Scientist: The target is the histidine triad nucleotide-binding protein of Entamoeba histolytica: MADSCIFCKIAQKQIPSTIVYEDDEIFAFKDINPIAPIHILVIPKQHIASLNEITEENEAFIGKVLYKVSLIGKKECPEGYRVVNNIGEDAGQTVKHIHFHILGGKKLAWDKL

The starting binder is a nanobody: QVQLQESGGGLVQAGGSLRLSCTTSGFKDEISIDSWFRQAPGEEREFVGAILSQNEQSDYADSVKGRFTISRDNAKNTFYLQMNSLKTEDTAVYYCARTYHAAALGDYQVWGQGTQVTVSS

The predicted pose of the binder on its target:
């Protein structure tokens, strides 16, 4: 599972990325194909496939992840930002590792996600 | 739609070499991570290696470092896995994958269908 996950490899620095923030629990890096002037991906270092995998046992951890998303978003996009998390095929999730997109640096169109 | 097709698998003796190809179609003018994975019977799919399309920087699983090399040919829309000094434990179905972090349509990772590599002693 972790061996088949590209985002795990990025967090382990086996695949290069432009790092925005890192601590013991969280890895944040720039998207290689940004759709906004600021486009950052924030991931837990733990491999969790999606928000569907969150239970009462790890709900506090995901709260920590979202707190870090807000700190990064506020710092990088003081005029505002959009946070996106895609779950499942209909939402376009193909990498099965939780990742939050931070999008900002411009006015964001509501009809283009 | 990006689509991937592996080719070049087959039977090879231990110590031998084999080159796998991953032909891509449905080009996007975007940066990608081009990668190889493998799955032996009864095991989970495991990472073999990846190459970043932007600068061709690559890295590999420890079990294949020094023996396997990934390369790209942009003119042919193909990336390769050169496998040298093959061992019987390299026997597996090999899958190529292409990952785009965020297209306008969300995350994007595409898999090929797999090609069998069998290494005999």
């Amino acid at each position: 599972m972790a061996d088949s996950c590209i985002f795990c490899k990025i967090a382990q620095k086996q695949i290069p990325s432009t790092i925005v923030y890192e601590d013991d629990e969280i890895f944040a890096f720039k998207d290689i194909n940004p759709i906004a002037p600021i486009h950052i991906l924030v991931i837990p270092k733990q491999h969790i496939a999606s928000l569907n995998e969150i239970t009462e046992e790890n709900e506090a951890f995901i709260g920590k992840v979202l707190y870090k998303v807000s700190l990064i978003g506020k710092k990088e996009c003081p005029e505002g930002y959009r946070v996106v998390n895609n779950i499942g095929e209909d939402a376009g999730q193909t990498v099965k590792h939780i990742h939050f997109h931070i999008l900002g640096g411009k006015k964001l169109a509501w009809d283009k996600l | 739609q990006v689509q991937l097709q592996e080719s070049g698998g087959g039977l090879v003796q231990a110590g031998g070499s084999l080159r796998l190809s991953c032909t891509t179609s449905g080009f996007k003018d975007e940066i990608s991570i081009d990668s190889w994975f493998r799955q032996a019977p009864g095991e989970e799919r495991e990472f073999v290696g990846a190459i970043l399309s932007q600068n061709e920087q690559s890295d590999y699983a420890d079990s294949v470092k020094g023996r396997f090399t990934i390369s790209r040919d942009n003119a042919k829309n193909t990336f390769y896995l050169q496998m040298n000094s093959l061992k019987t434990e390299d026997t597996a179905v090999y899958y190529c994958a292409r990952t785009y972090h965020a297209a306008a349509l969300g995350d994007y990772q595409v898999w090929g269908q797999g090609t069998q590599v069998t290494v005999s002693s």

Where do they meet?

Colleague: Numbering each chain sequentially, the binder's framework and CDR2 cover target I6, I15 and P16. CDR1 meets the target's I32 and N33, while CDR3 reaches its hydrophobic F7 and L41 and polar T94, H99 and H101. All structures and outcomes here are computed, not measured.

Scientist: With I31N, T99F, L105G and G106E, is binding stronger or weaker?

Colleague: Stronger in the prediction, so this becomes the parent, the design we build on. Binder N31 adds a hydrogen bond to target I32's backbone. F99 rests against target I6, F7, I32 and V95, a hydrophobic patch threonine hardly reaches. Both plausibly help, though neither is isolated.

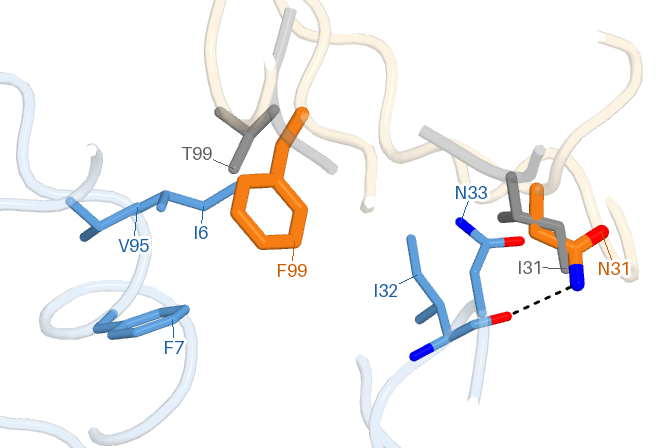
T99F and I31N near target I6, F7 and I32, with old side chains gray, new ones orange and target residues blue. These views use one predicted model apiece and draw its polar contacts as dashes; a bond that most other predictions lack is treated as absent in the text.

Scientist: Your verdict on L52Q, H101M and D107S: help, hindrance or neither?

Colleague: A large predicted hindrance. In the parent, L52 touches target P16, and binder H101 hydrogen-bonds to target D31 and N33. The new design cannot be placed reliably, so its contacts are unknown.

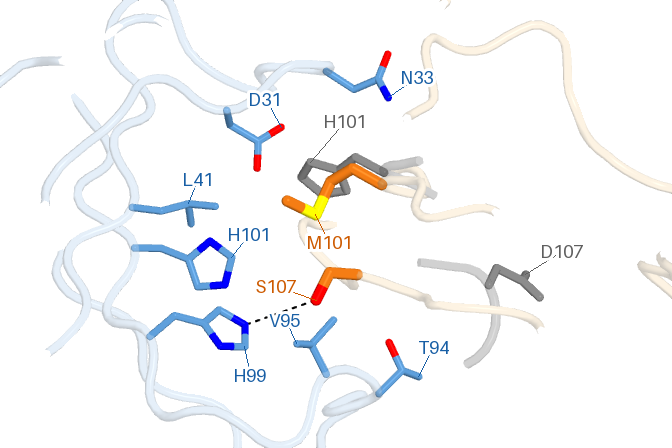
H101M and D107S near target D31, N33 and T94.

Scientist: Do N31F and D107Y make a stronger binder?

Colleague: No, it is predicted to be far weaker. Phenylalanine cannot make N31's side-chain hydrogen bond to target I32, but the pose is too uncertain to assign blame.

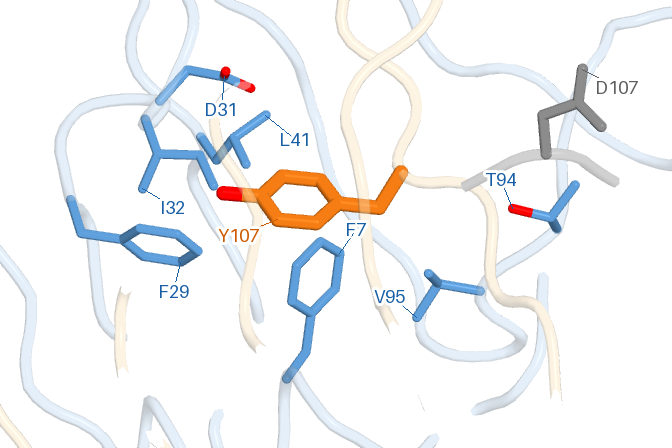
D107Y near target F7, D31 and L41, with the old binder laid onto the new pose.

Scientist: Do E30G and H101S make the association less stable?

Colleague: No, predicted stability rises, and both changes stay. G30 largely withdraws from target N33, while S101 hydrogen-bonds to it but loses histidine's bond to target D31. Binder E106 gains bonds to target H99 and H101, so the smaller serine may let CDR3 settle differently.

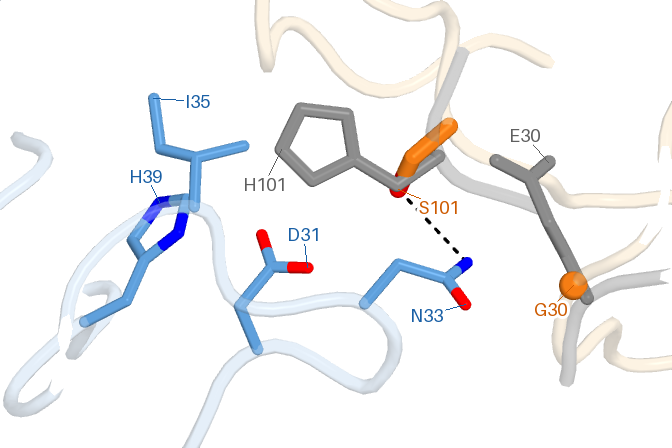
H101S and E30G near target D31 and N33.

Scientist: Stronger or weaker with G105L, E106L, D107W and Q109P?

Colleague: Far weaker, as modelled. L105 gains contact with target I35 and L103, and W107 with target F7 and L41. However, position 106 loses its hydrogen bonds, and proline, lacking a backbone NH, drops Q109's bond to target T94. Added packing does not guarantee improvement.

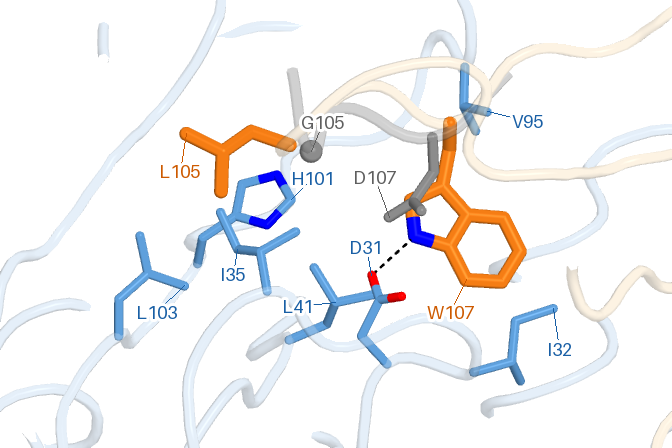
D107W and G105L near target D31, I35 and L41.

Scientist: Do D34E, Y100T and D107W help or hinder?

Colleague: They help predicted binding, giving a new parent. D107 sits near target D31, another negative charge. Tryptophan instead hydrogen-bonds to it and lies against target F7, I32 and L41. T100 gains a bond to target N33, while position 34 still makes no lasting contact. Trading repulsion for packing probably contributes, although W107 also appears in the previous, poorer design.

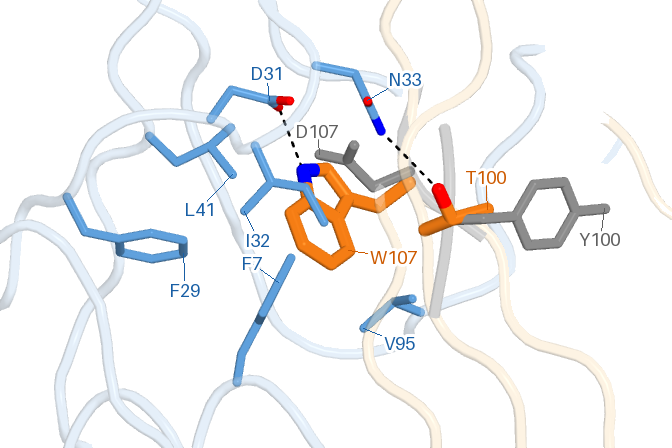
D107W and Y100T near target F7, D31 and N33.

Scientist: Is the design with N31E and F99W a stronger binder?

Colleague: No, far weaker by prediction. E31 cannot donate asparagine's hydrogen bond to target I32's backbone. W99 adds contact with target V95, but binder I33 leaves target I6, perhaps displaced by the larger ring.

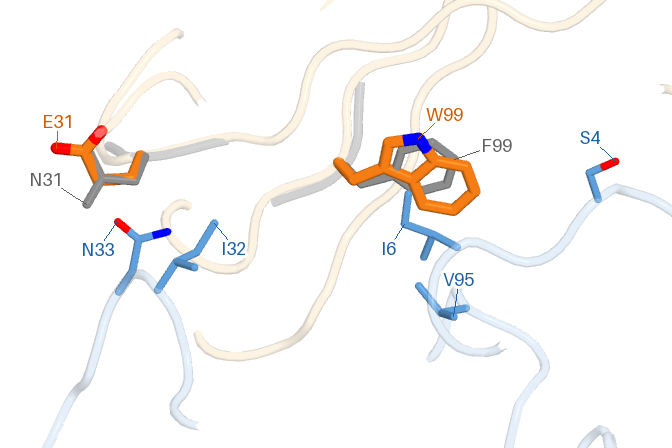
N31E and F99W near target I6, I32 and V95.

Scientist: Do N31K and S101L destabilize the complex?

Colleague: Yes, computed stability falls. K31 loses the hydrogen bond to target I32, and L101 touches target D31 and N33 without serine's bonds. This loop seems to reward well-placed polar groups.

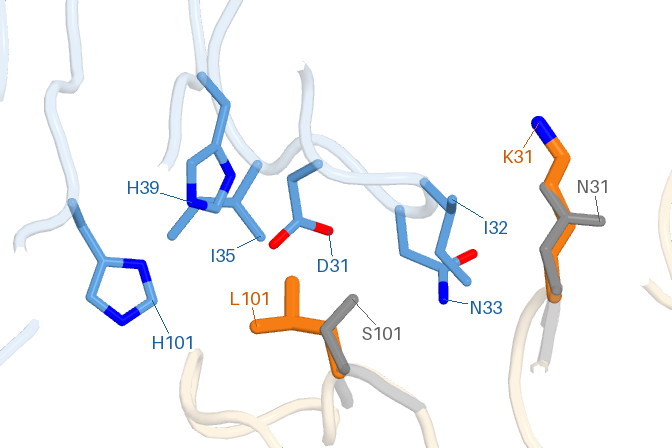
S101L and N31K near target D31, I32 and N33.

Scientist: Which word fits binding with F99Y and E106D, stronger or weaker?

Colleague: Weaker, in the model. Y99 still touches target I6, and D106 keeps the bonds to target N86, H99 and H101, though the shorter acid packs less. Binder Q109 loses a bond to target T94. These modest differences only partly explain the result.

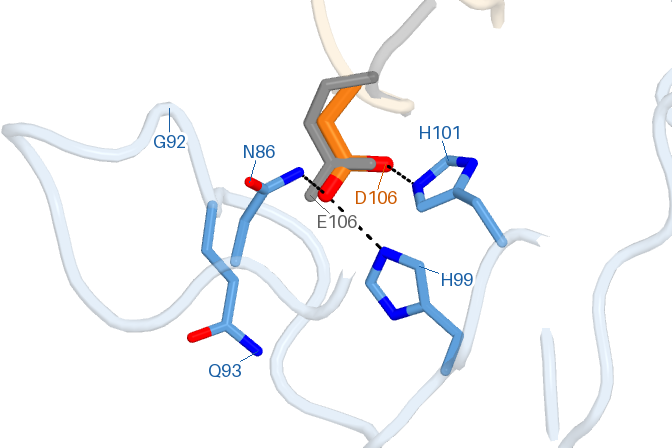
E106D near target N86, H99 and H101.

Scientist: What is your verdict on G30N, S32M, E106T and Q109K?

Colleague: A major hindrance to predicted binding. T106 trades glutamate's hydrogen bonds for one to target G92's backbone, and K109 loses glutamine's bonds to target T94. Binder positions 30 and 32 remain peripheral, so the CDR3 changes seem likelier causes.

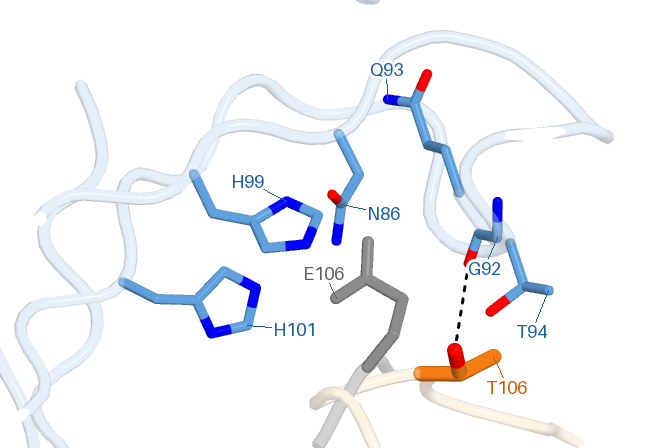
E106T near target N86, G92 and T94.

Scientist: Do F99L, S101H, W107F and Y108I strengthen binding?

Colleague: No, they are expected to weaken it. F107 retains contact with target F7 and L41 but lacks tryptophan's NH for bonding to target D31. Binder positions 100 and 101 lose their bonds to target N33. L99 gains target F7, while I108 only grazes target T94.

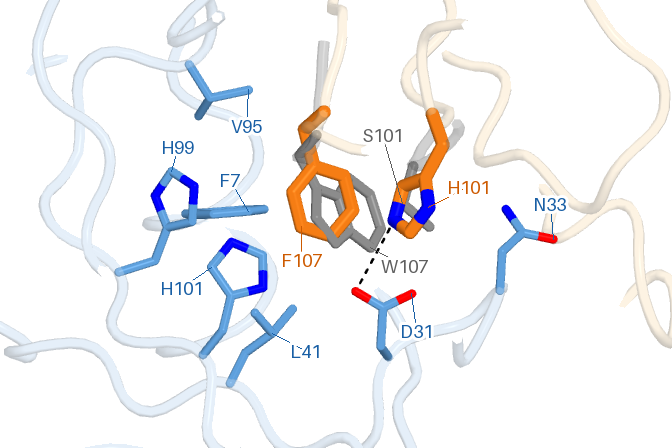
W107F and S101H near target F7, D31 and N33.

Scientist: Is the association less stable with S53T and A104G?

Colleague: No, it is predicted to be slightly more stable, and both carry forward. Neither new residue makes lasting target contact, and A104 only brushes target I35, so contacts don't explain the gain.

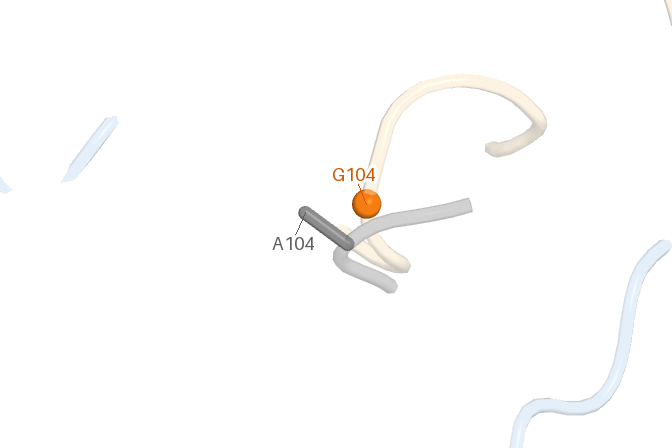
A104G, with no target residue close enough to draw.

Scientist: With S32I and T100H, is binding stronger or weaker?

Colleague: Much weaker, as computed. Binder position 32 skims target I32 either way, but H100 loses threonine's hydrogen bond to target N33, which may be the greater cost.

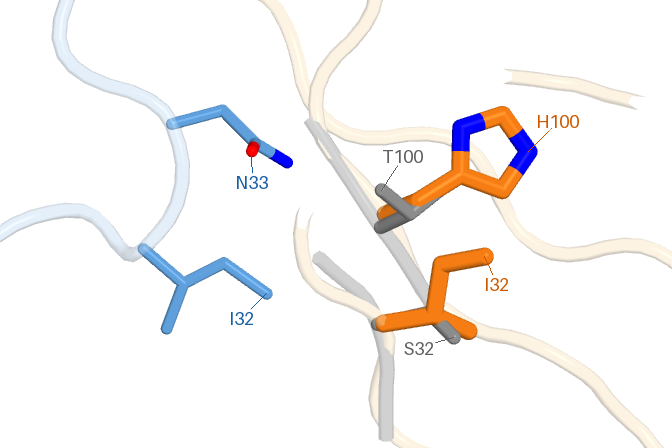
S32I and T100H near target I32 and N33.

Scientist: Are D59T and E106L a help or a hindrance?

Colleague: A slight predicted help, making this the parent. Where aspartate hardly engages, T59 bonds to target Q14's backbone and nestles against target I15 and P16, a setting suited to its hydroxyl and methyl groups. L106 touches target G92 and gives up glutamate's hydrogen bonds, so those appear dispensable here.

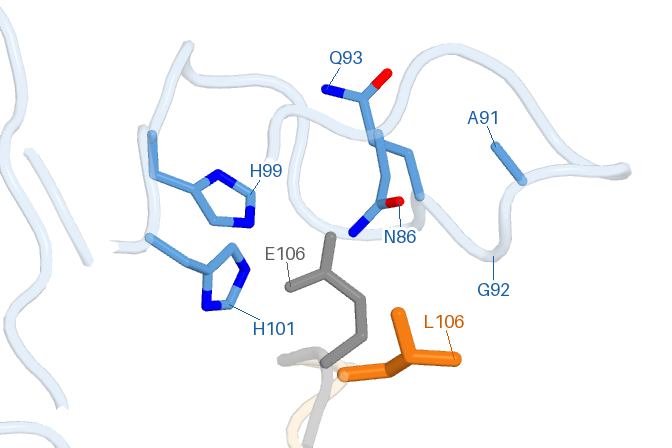
E106L near target N86, G92 and H99.

Scientist: Do N31P, L52N and T59D give a stronger binder?

Colleague: No, a far weaker one in the prediction, and the pose shifts. P31 loses the hydrogen bonds to target I32 and N33, N52 leaves target P16, and D59 loses target Q14 and I15. Any of these could contribute.

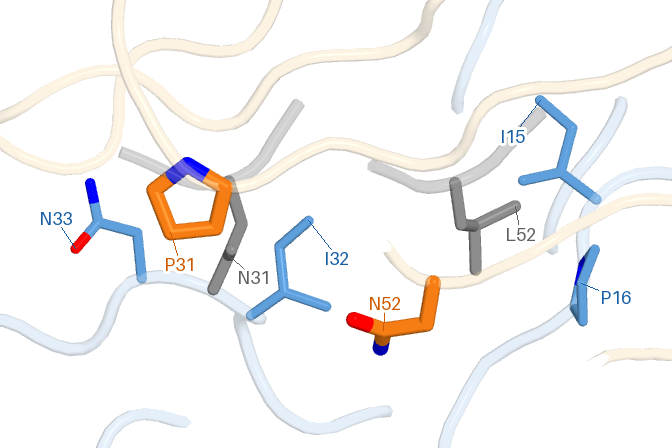
N31P and L52N near target P16, I32 and N33.

Scientist: Do G30R and G104R make the complex less stable?

Colleague: No, modelled stability is about the same, and the parent stays. R30 leans on target N33, while R104, like glycine, scarcely reaches target I35. These positions seem tolerant.

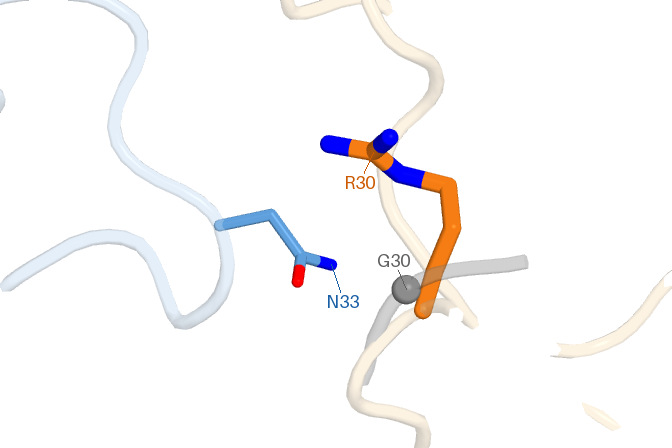
G30R beside target N33.

Scientist: Stronger or weaker for F99W, S101R and L106Q?

Colleague: Far weaker, by prediction. Yet R101 forms a salt bridge with target D31, W99 adds target C5 and V95, and Q106 bonds to target N86. Binder F47, T59 and Y60 lose contacts at target Q14 and I15, so bulk in CDR3 may disturb the fit elsewhere.

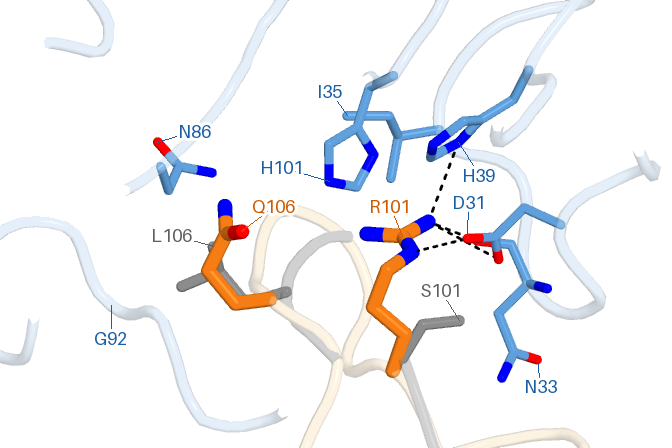
S101R and L106Q near target D31, N33 and N86.

Scientist: How do you judge T59D, T100S and G104R?

Colleague: A predicted hindrance. S100 keeps the bond to target N33, and R104 stays marginal. D59 loses threonine's hold on target Q14 and I15, making it the likeliest cause.

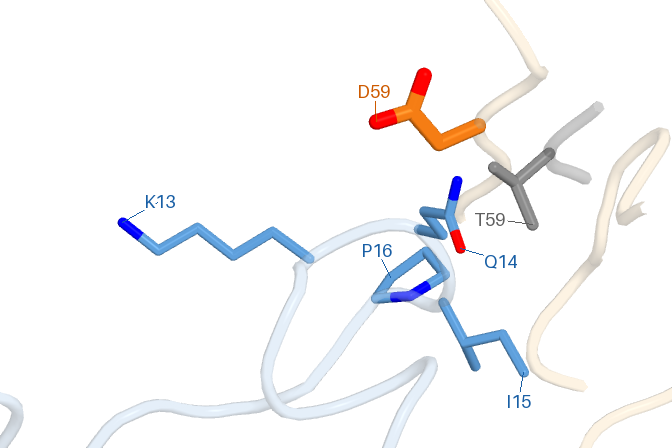
T59D near target Q14, I15 and P16.

Scientist: Is the binder stronger with T59W and A102T?

Colleague: No, it is predicted to be much weaker. W59 keeps target P16 but loses target Q14 and I15, while position 102 remains at the fringe. Framework contacts rearrange too, suggesting that tryptophan fits poorly.

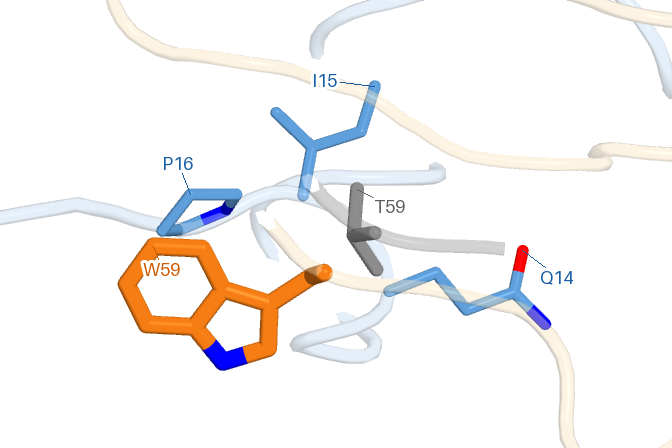
T59W near target Q14, I15 and P16.

Scientist: Which design is best overall?

Colleague: The parent carrying E30G, I31N, D34E, S53T, D59T, T99F, Y100T, H101S, A104G, L105G, G106L and D107W. Its interface is confidently modelled, and its predicted binding is far better than at the start: QVQLQESGGGLVQAGGSLRLSCTTSGFKDGNSIESWFRQAPGEEREFVGAILTQNEQSTYADSVKGRFTISRDNAKNTFYLQMNSLKTEDTAVYYCARFTSAAGGLWYQVWGQGTQVTVSS

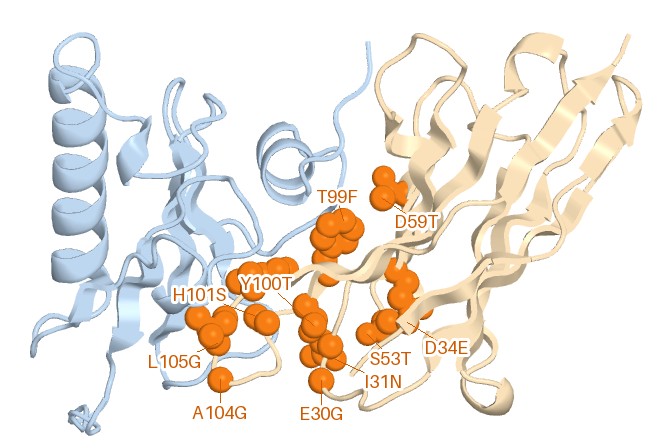
The final complex, with the target pale blue, the binder pale orange and side chains that differ from the start as orange spheres.

Scientist: So what does this target want from a binder?

Colleague: The predictions favor compact hydrogen-bonding side chains, binder N31, T100 and S101, along the target's D31 to N33 loop. They favor W107, which both covers target F7, I32 and L41 and bonds to target D31. Binder I33, F47, L52 and F99 supply hydrophobic contact across target I6, I15 and P16, and T59 adds a bond to target Q14's backbone. Binder position 106 can take glutamate or leucine.

Designs fare worse with bulk at binder position 101, tryptophan at 59 or 99, aspartate at 59, or a replacement for N31. An acid facing target D31 also looks best avoided. Because the changes come in groups, each of these preferences is an inference.